Substitutions in a minibinder against AcpT

The target is the 4'-phosphopantetheinyl transferase AcpT from Salmonella typhimurium.

Target sequence: MYQVVLGKVSTLSAGQLPDALIAQAPQGVRRASWLAGRVLLSRALSPLPEMVYGEQGKPAFSAGAPLWFNLSHSGDTIALLLSDEGEVGCDIEVIRPRDNWRSLANAVFSLGEHAEMEAERPEQQLAAFWRIWTRKEAIVKQRGGSAWQIVSVDSTLPSALSVSQCQLDTLSLAVCTPTPFTLTPQTITKAL

Starting binder: MSREEEKERLAEELRKFRGIFIIAFAEEEENKGNEDAEILTDEDRKEYKIIKKAIEDYENGRPVDFEEVIKIGKEAAKRIDKKLILY

Predicted structure:
């Protein structure tokens, strides 16, 4: 079973958490999204298990918890993917202009990913760029990888893992799951 | 594997190292104006130029010392990858 939850960072970051958990929050620009993620997790599982971190920093519940998760934020939106079937990855990205996004694609995309982007009409290629980028990040995050895997992954190749994505307004969303799951706007829960 | 196939394999590895630098440039540009925007050092930028030149030389049929350049690229990519936070 998988569940995708979206919420607003600005709203959720003001949510209630135990003082011991708040004390773990980073300072600076990452604090709000960190707090928002913990608020979403605390609503899904209470009390929250102790957090552990993979070699590349992927947060996870401590051993023995029967639940896996992944978080992503872009702009004022945060996404939580919950799983009881193993490790997952999710990514959300605001579809927006980015300086030299074609150069980034040229340097990072595989031949198949390039072909997918170039097959779109010119006015749709920016959205295709974000669609492919979001998909690559979800795949990498599922395995707890780093940016190195982003340049190495070819998201057009067949996989034993399930990859599904959709667009919601100006958001590109992708999930990578160990068993079949179809992501649609209708499968998304909105948190308040 | 033929000698030409091995050179192409090594060139592709260099292109992946170049990709890490380009992700870092894009992240610096995205965070321009923020206090912690800088990712690449002056040394990193010098190493990027070495990698970029090696790829250009190979693609234009000029000789490349792949052993030296792969070593430079691998160490730089490792160092920069640790600065690129996904989580």
């Amino acid at each position: 079973m998988y569940q995708v939850v979206l919420g607003k960072v600005s709203t959720l970051s003001a949510g209630q958490l135990p003082d011991a958990l708040i004390a773990q929050a980073p300072q600076g620009v990452r604090r709000a999204s960190w707090l928002a993620g913990r608020v979403l997790l605390s609503r899904a599982l209470s009390p929250l298990p102790e957090m552990v971190y993979g070699e590349q920093g992927k947060p996870a519940f401590s051993a023995g918890a029967p639940l896996w998760f992944n978080l992503s934020h872009s702009g004022d939106t945060i996404a939580l993917l919950l799983s009881d079937e193993g490790e997952v990855g999710c990514d959300i990205e605001v579809i927006r202009p980015r300086d030299n996004w074609r150069s980034l694609a040229n340097a990072v995309f595989s031949l198949g990913e390039h072909a997918e982007m170039e097959a779109e009409r010119p006015e749709q290629q920016l959205a295709a760029f974000w669609r492919i980028w979001t998909r690559k990040e979800a795949i990498v995050k599922q395995r707890g990888g780093s940016a190195w895997q982003i340049v190495s992954v070819d998201s057009t190749l067949p996989s034993a893992l399930s990859v599904s994505q959709c667009q919601l307004d100006t958001l590109s969303l992708a999930v990578c799951t160990p068993t079949p799951f179809t992501l649609t706007p209708q499968t998304i829960t909105k948190a308040l | 594997m033929s000698r030409e196939e091995e050179k192409e394999r090594l060139a592709e590895e260099l292109r992946k190292f170049r990709g890490i630098f380009i992700i870092a440039f894009a992240e610096e540009e995205e965070n321009k104006g923020n206090e912690d925007a800088e990712i690449l050092t002056d040394e990193d930028r010098k190493e990027y130029k070495i990698i970029k030149k090696a790829i250009e030389d190979y693609e234009n049929g000029r000789p490349v010392d792949f052993e030296e350049v792969i070593k430079i690229g691998k160490e730089a990519a490792k160092r920069i990858d640790k600065k690129l936070i996904l989580y």

Every structure and every effect on binding described here comes from computation, not experiment.

The first candidate carries G19Y, E30N and D81Y. Binder G19 grazes target A107, V108 and V151, E30 forms salt bridges with target R96 and R98, and D81 hydrogen-bonds to target S146 and the backbone of A147 and W148. Together the substitutions are predicted to be highly detrimental to binding. No reliable pose emerges, possibly because bulk is added while polar anchors are removed. The starting binder remains the template, which changes only when a candidate beats it.

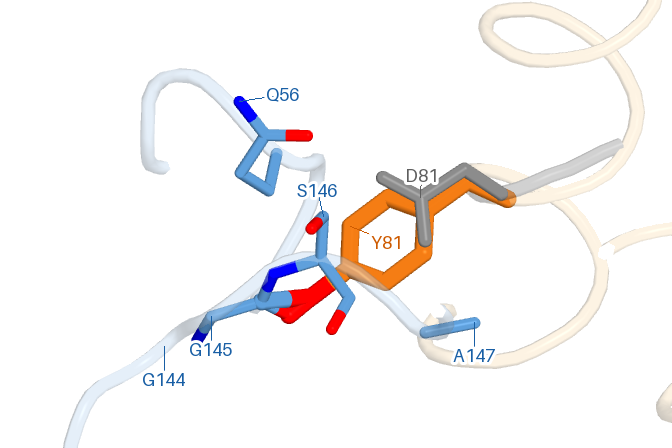
D81Y near target Q56, S146 and A147, with the old binder overlaid on the new pose, the old side chain gray, the new one orange and target residues blue. The close-ups each come from a single predicted structure, whose polar contacts are dashed; the text counts only contacts that most of the models share.

Next come F17E, E38P and E68K. Binder F17 rests against target W148, while the other two make no lasting contact. The set renders the binder about equally potent in the prediction. E17 still reaches that tryptophan, suggesting that an aromatic ring is dispensable here.

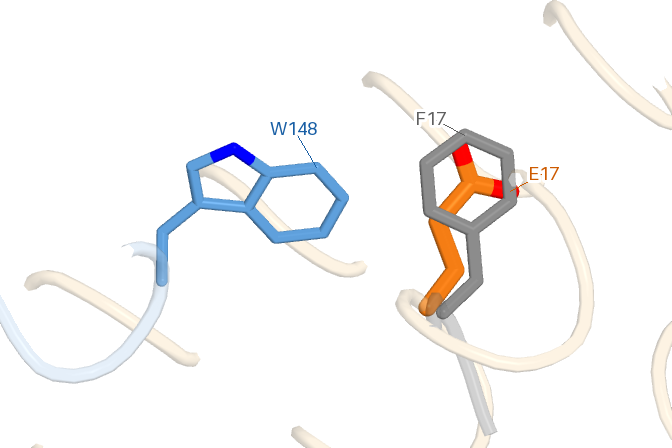
F17E beside target W148.

K16F, I20H and Y87D alter two patches. Binder K16 touches target W148, I20 touches target A147, W148 and V151, and Y87 lies against target Q56 through P59, K141, G144 and G145, hydrogen-bonding to the G145 backbone. If the binder takes these on, engagement will likely be severely impaired. With no dependable pose, the cause is unclear, though losing the tyrosine's broad contact is plausible.

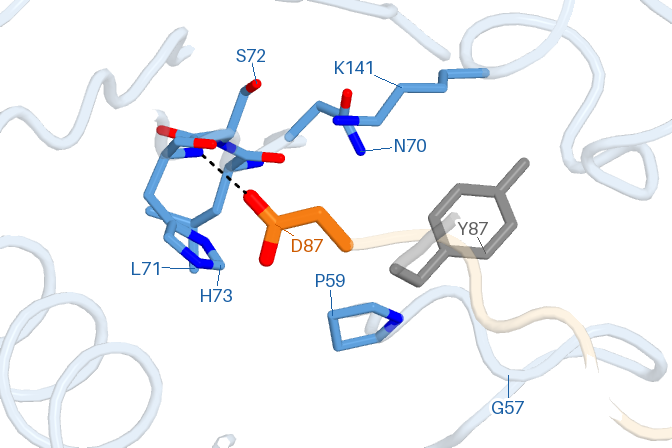
Y87D with target G57, P59, H73 and K141.

A26V, E30W and Y87E replace an alanine touching target L104, the salt-bridging glutamate and the terminal tyrosine. The modelled complex binds less tightly than the template. V26 keeps its contact, W30 lies against target R98, L104 and W130, and E87 pairs with target R30. These contacts apparently do not compensate for those given up.

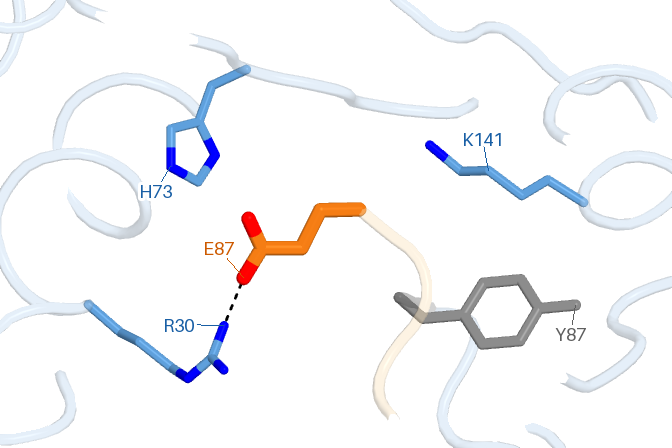
Y87E near target R30, H73 and K141, with the old binder overlaid on the new pose.

F17S, I20Y and Y87D change two neighbours of target W148 and, again, the terminus. They sharply reduce predicted affinity. Binder D87 contacts target S72, H73 and K141, Y20 misses target V151, and D81 loses its bonds to the target backbone. Disruption of several anchors probably contributes.

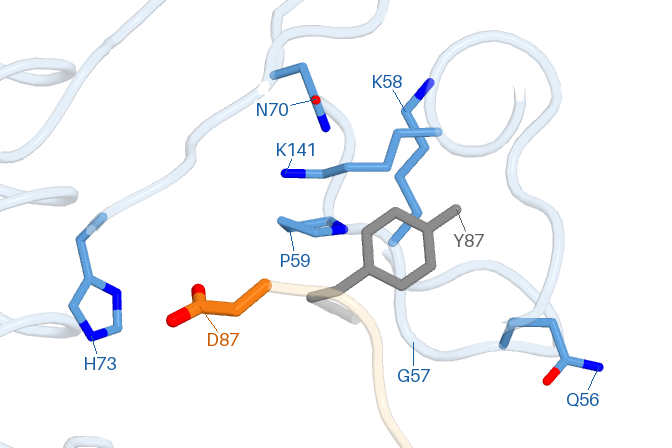
Y87D with target Q56 through P59, H73 and K141.

I20V alone shortens the side chain facing target A147, W148 and V151. It is predicted to be roughly neutral for binding. Valine keeps the latter two contacts, so a slightly smaller hydrophobe seems sufficient.

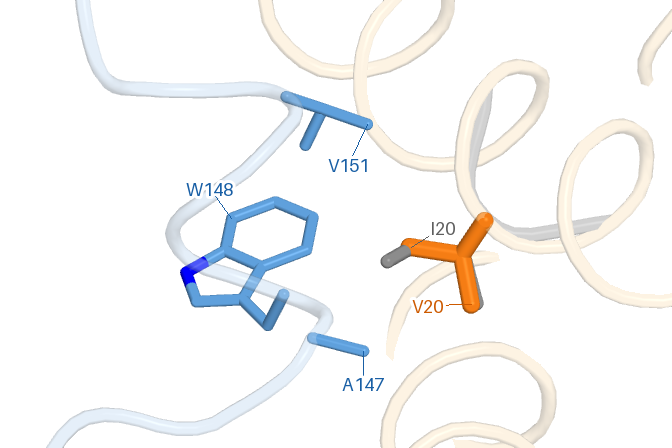
I20V against target A147, W148 and V151.

K16W, E27W and Y87Q replace the lysine on target W148, a glutamate paired with target R98, and the terminal tyrosine. They render the binder far less potent in the model. No trustworthy pose is found, so blaming the lost charge pair or ring is only a guess.

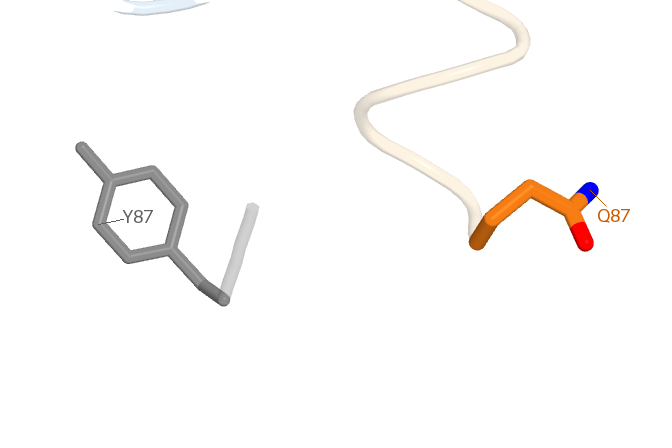
Y87Q with the old binder overlaid on the new pose and no target residue near enough to draw.

The next candidate has K16S, I23F and E30R. In the template, K16 touches target W148, I23 sits against target V108 and W133, and E30 pairs with target R96 and R98. With these changes, engagement will likely be impaired. Binder F23 contacts target W133, A147 and I150, while binder I20 loses target A147 and V151. The new arginine sits near target R98, so repulsion may add to the disturbed packing.

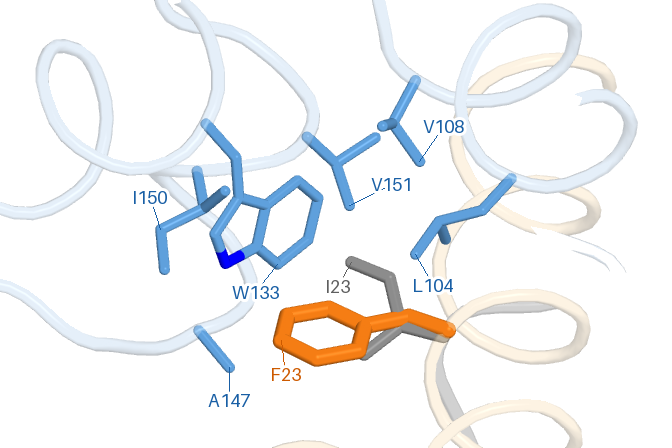
I23F among target V108, W133, A147 and I150.

D81F alone replaces the helix 3 aspartate that bonds to target S146, A147 and W148. This complex is expected to bind less tightly than the template. Phenylalanine touches the same residues but cannot make those hydrogen bonds. A carboxylate is a good partner for backbone NH groups exposed at the start of a helix, which probably explains the preference.

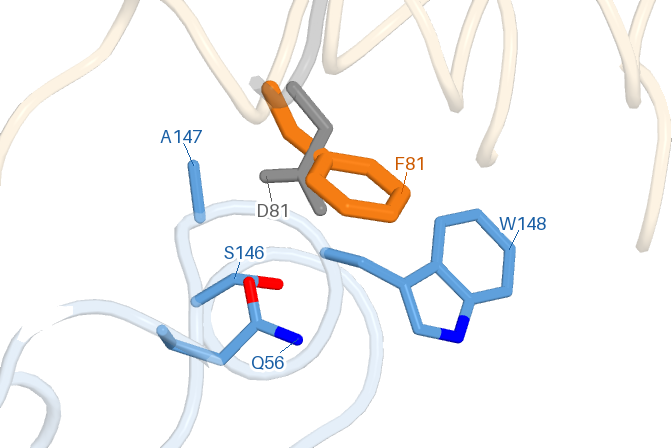
D81F beside target S146, A147 and W148.

D81Y, I85Q and L86M change that aspartate and two tail residues, I85 on target R30 and L86 on target S146 and I150. The substitutions reduce computed affinity. Q85 hydrogen-bonds to target R30 and M86 adds target V140 and A147, but Y81 lacks the aspartate's hydrogen bonds. Given D81F, that loss could be enough.

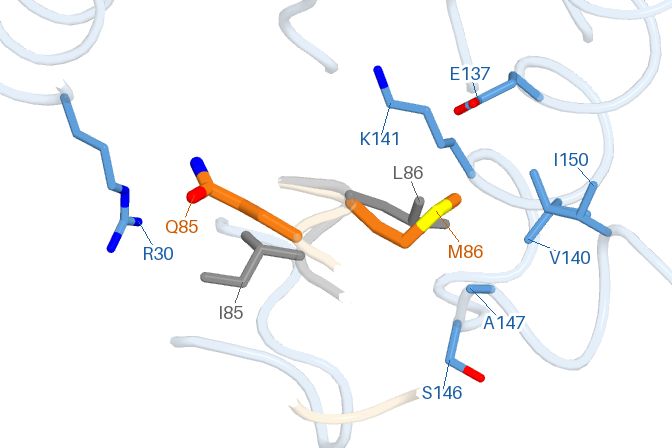
L86M and I85Q with target R30, V140, S146 and I150.

K16F, I20F and L86D involve two helix 1 contacts with target W148 and the leucine on target S146 and I150. The combination is predicted to be strongly detrimental. F16 turns to target V151 and S152, F20 keeps target A147 and W148, and binder F17 loses the tryptophan. D86 bonds to target H73 instead of the leucine's partners, suggesting that charge displaces this part of the tail.

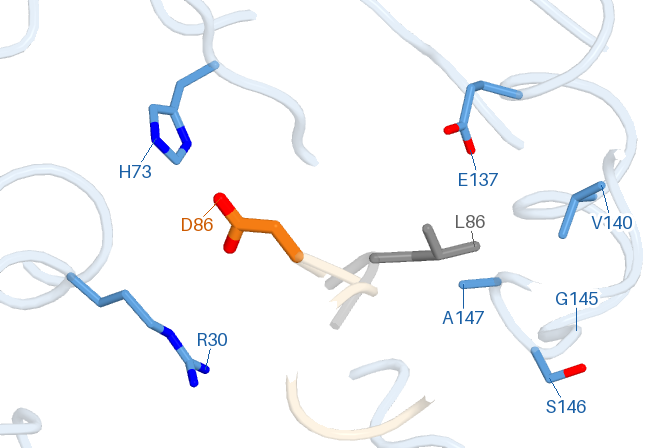
L86D with target H73, E137, V140 and S146.

F17W, A26Q and I85W enlarge residues touching target W148, L104 and R30, respectively. They render the binder much less potent by prediction. Each keeps its partner, but binder D81 loses its bond to target W148, and binder E30 approaches the like-charged target E93. The extra bulk may shift the binder's seating.

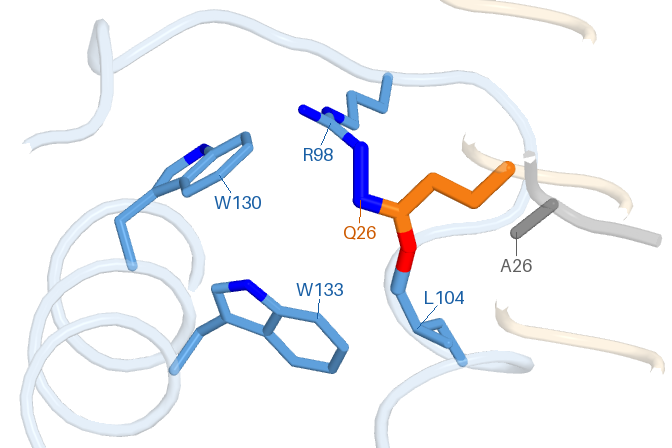
A26Q near target R98, L104, W130 and W133.

F17I alone swaps the ring on target W148 for a branched aliphatic group. If the binder takes it on, engagement will likely be slightly enhanced. I17 still touches the tryptophan, and the contacts do not explain the small gain. F17I joins the template.

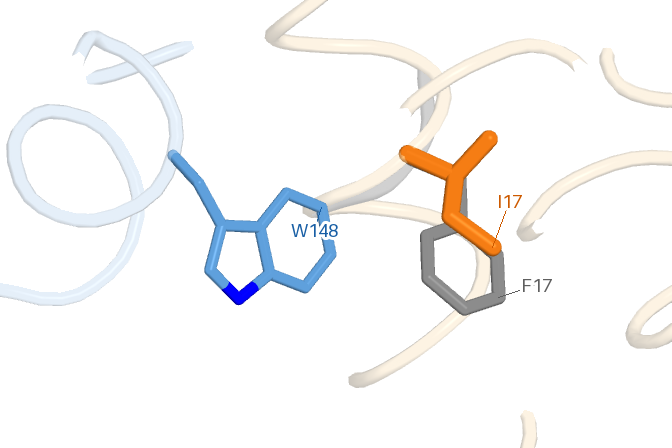
F17I beside target W148.

E13F, A26S and D36L follow. Binder E13 has no lasting contact, A26 touches target L104, and D36 only brushes target V29. The modelled complex binds more tightly than the template. F13 reaches target W148, S26 hydrogen-bonds to target R98, and L36 covers target V29 and R30. Binder N34 and E35 also engage target V29, although binder E30 loses its salt bridge to target R98. Any of the substitutions could be responsible, and all are carried forward.

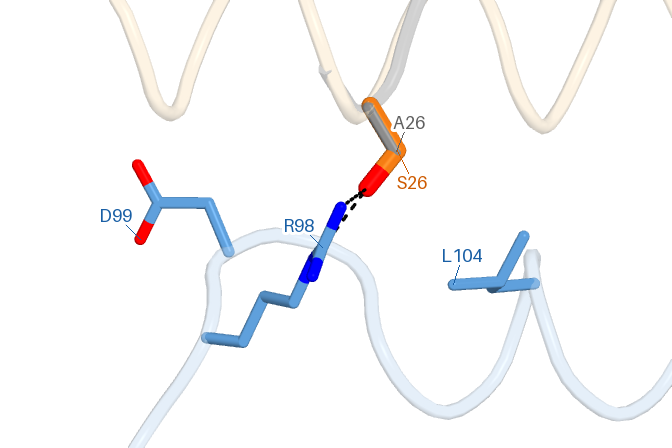
A26S with target R98, D99 and L104.

R3E, I22K and N34T change an arginine with no steady partner, an isoleucine on target L104 and A107, and an asparagine on target V29. They greatly reduce predicted affinity. The pose is too uncertain to show which change matters.

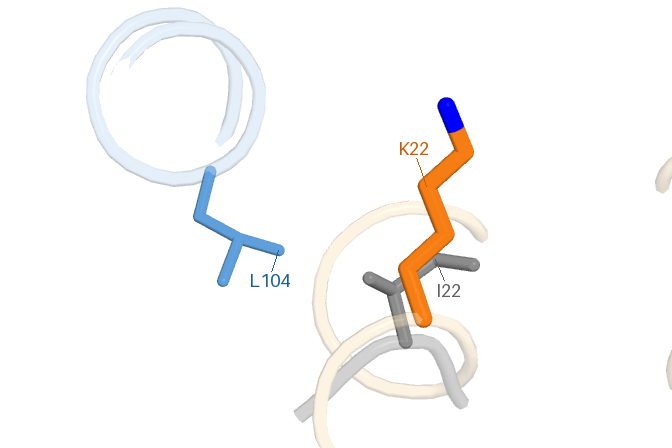
I22K near target L104, with the old binder overlaid on the new pose.

E4Q, E38D and K74M all alter residues without persistent target contacts. Applied to this binder, they are predicted to be very detrimental. No reliable pose results, and the template's contacts offer no explanation.

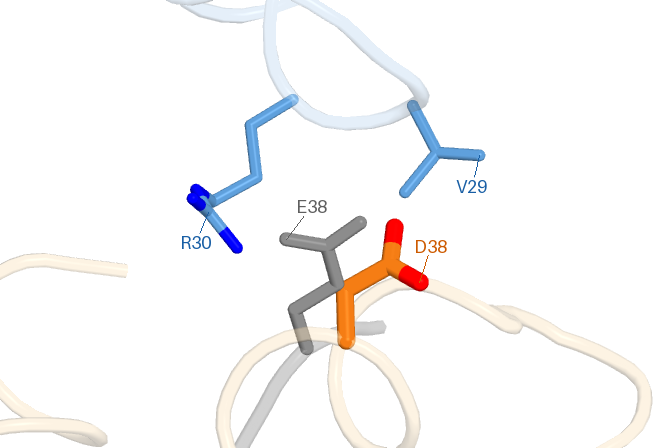
E38D near target V29 and R30, with the old binder overlaid on the new pose.

Another candidate combines I20F, I22K and K74M. Binder I20 touches target A147, W148 and V151, I22 touches target L104 and A107, and K74 has no steady partner. The set renders the binder slightly more potent in the prediction. F20 lies against target A147 and W148, K22 hydrogen-bonds to target S103 while keeping A107, and binder M74 and A77 reach target W148. Binder E30 also regains its salt bridge to target R98. Fuller enclosure of the tryptophan may help, and all three substitutions are kept. Each previously appeared in a much poorer candidate, so a combination's failure need not condemn its members.

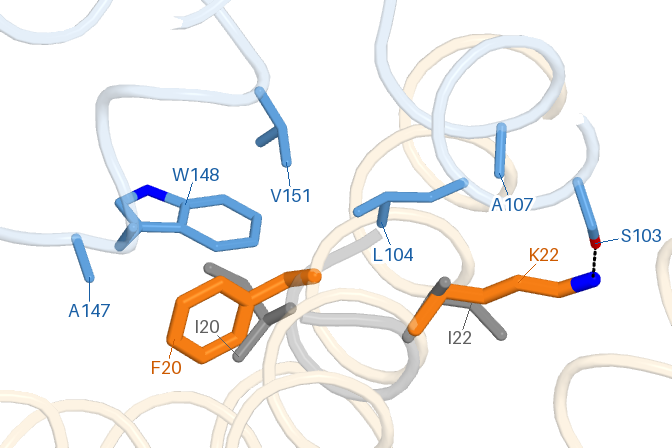
I20F and I22K with target S103, A107, A147 and W148.

The best design therefore carries E13F, F17I, I20F, I22K, A26S, D36L and K74M. Its interface is confidently modelled, and it is predicted to bind far better than the start.

Final binder: MSREEEKERLAEFLRKIRGFFKIAFSEEEENKGNELAEILTDEDRKEYKIIKKAIEDYENGRPVDFEEVIKIGMEAAKRIDKKLILY

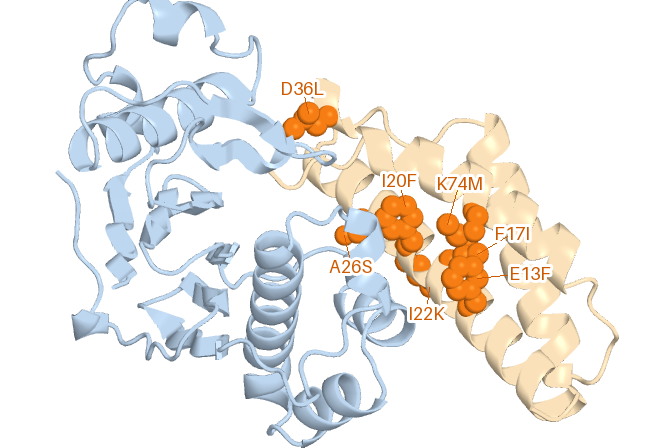
The final complex, with the target pale blue, the binder pale orange and side chains that differ from the start as orange spheres.

The predictions favor a hydrophobic enclosure around target W148, supplied by binder F13, I17, F20, M74 and A77, alongside an aspartate at binder position 81 to bond with target S146 and the adjoining backbone. At target R96 and R98, they favor acidic binder residues at 27 and 30 and accommodate a small polar residue at 26. Aliphatic binder I23 suits target V108, W133 and I150, while binder L36 extends the interface to target V29 and R30. In the binder's tail, they favor hydrophobic residues at 84 through 86, followed by tyrosine.

The clearest thing to avoid is an aromatic replacement for binder D81. The predictions also argue against positive charge at binder position 30, negative charge at 86, enlarging 17, 26 and 85 together, and trading Y87 for an acid or amide, although those changes appear only in combinations.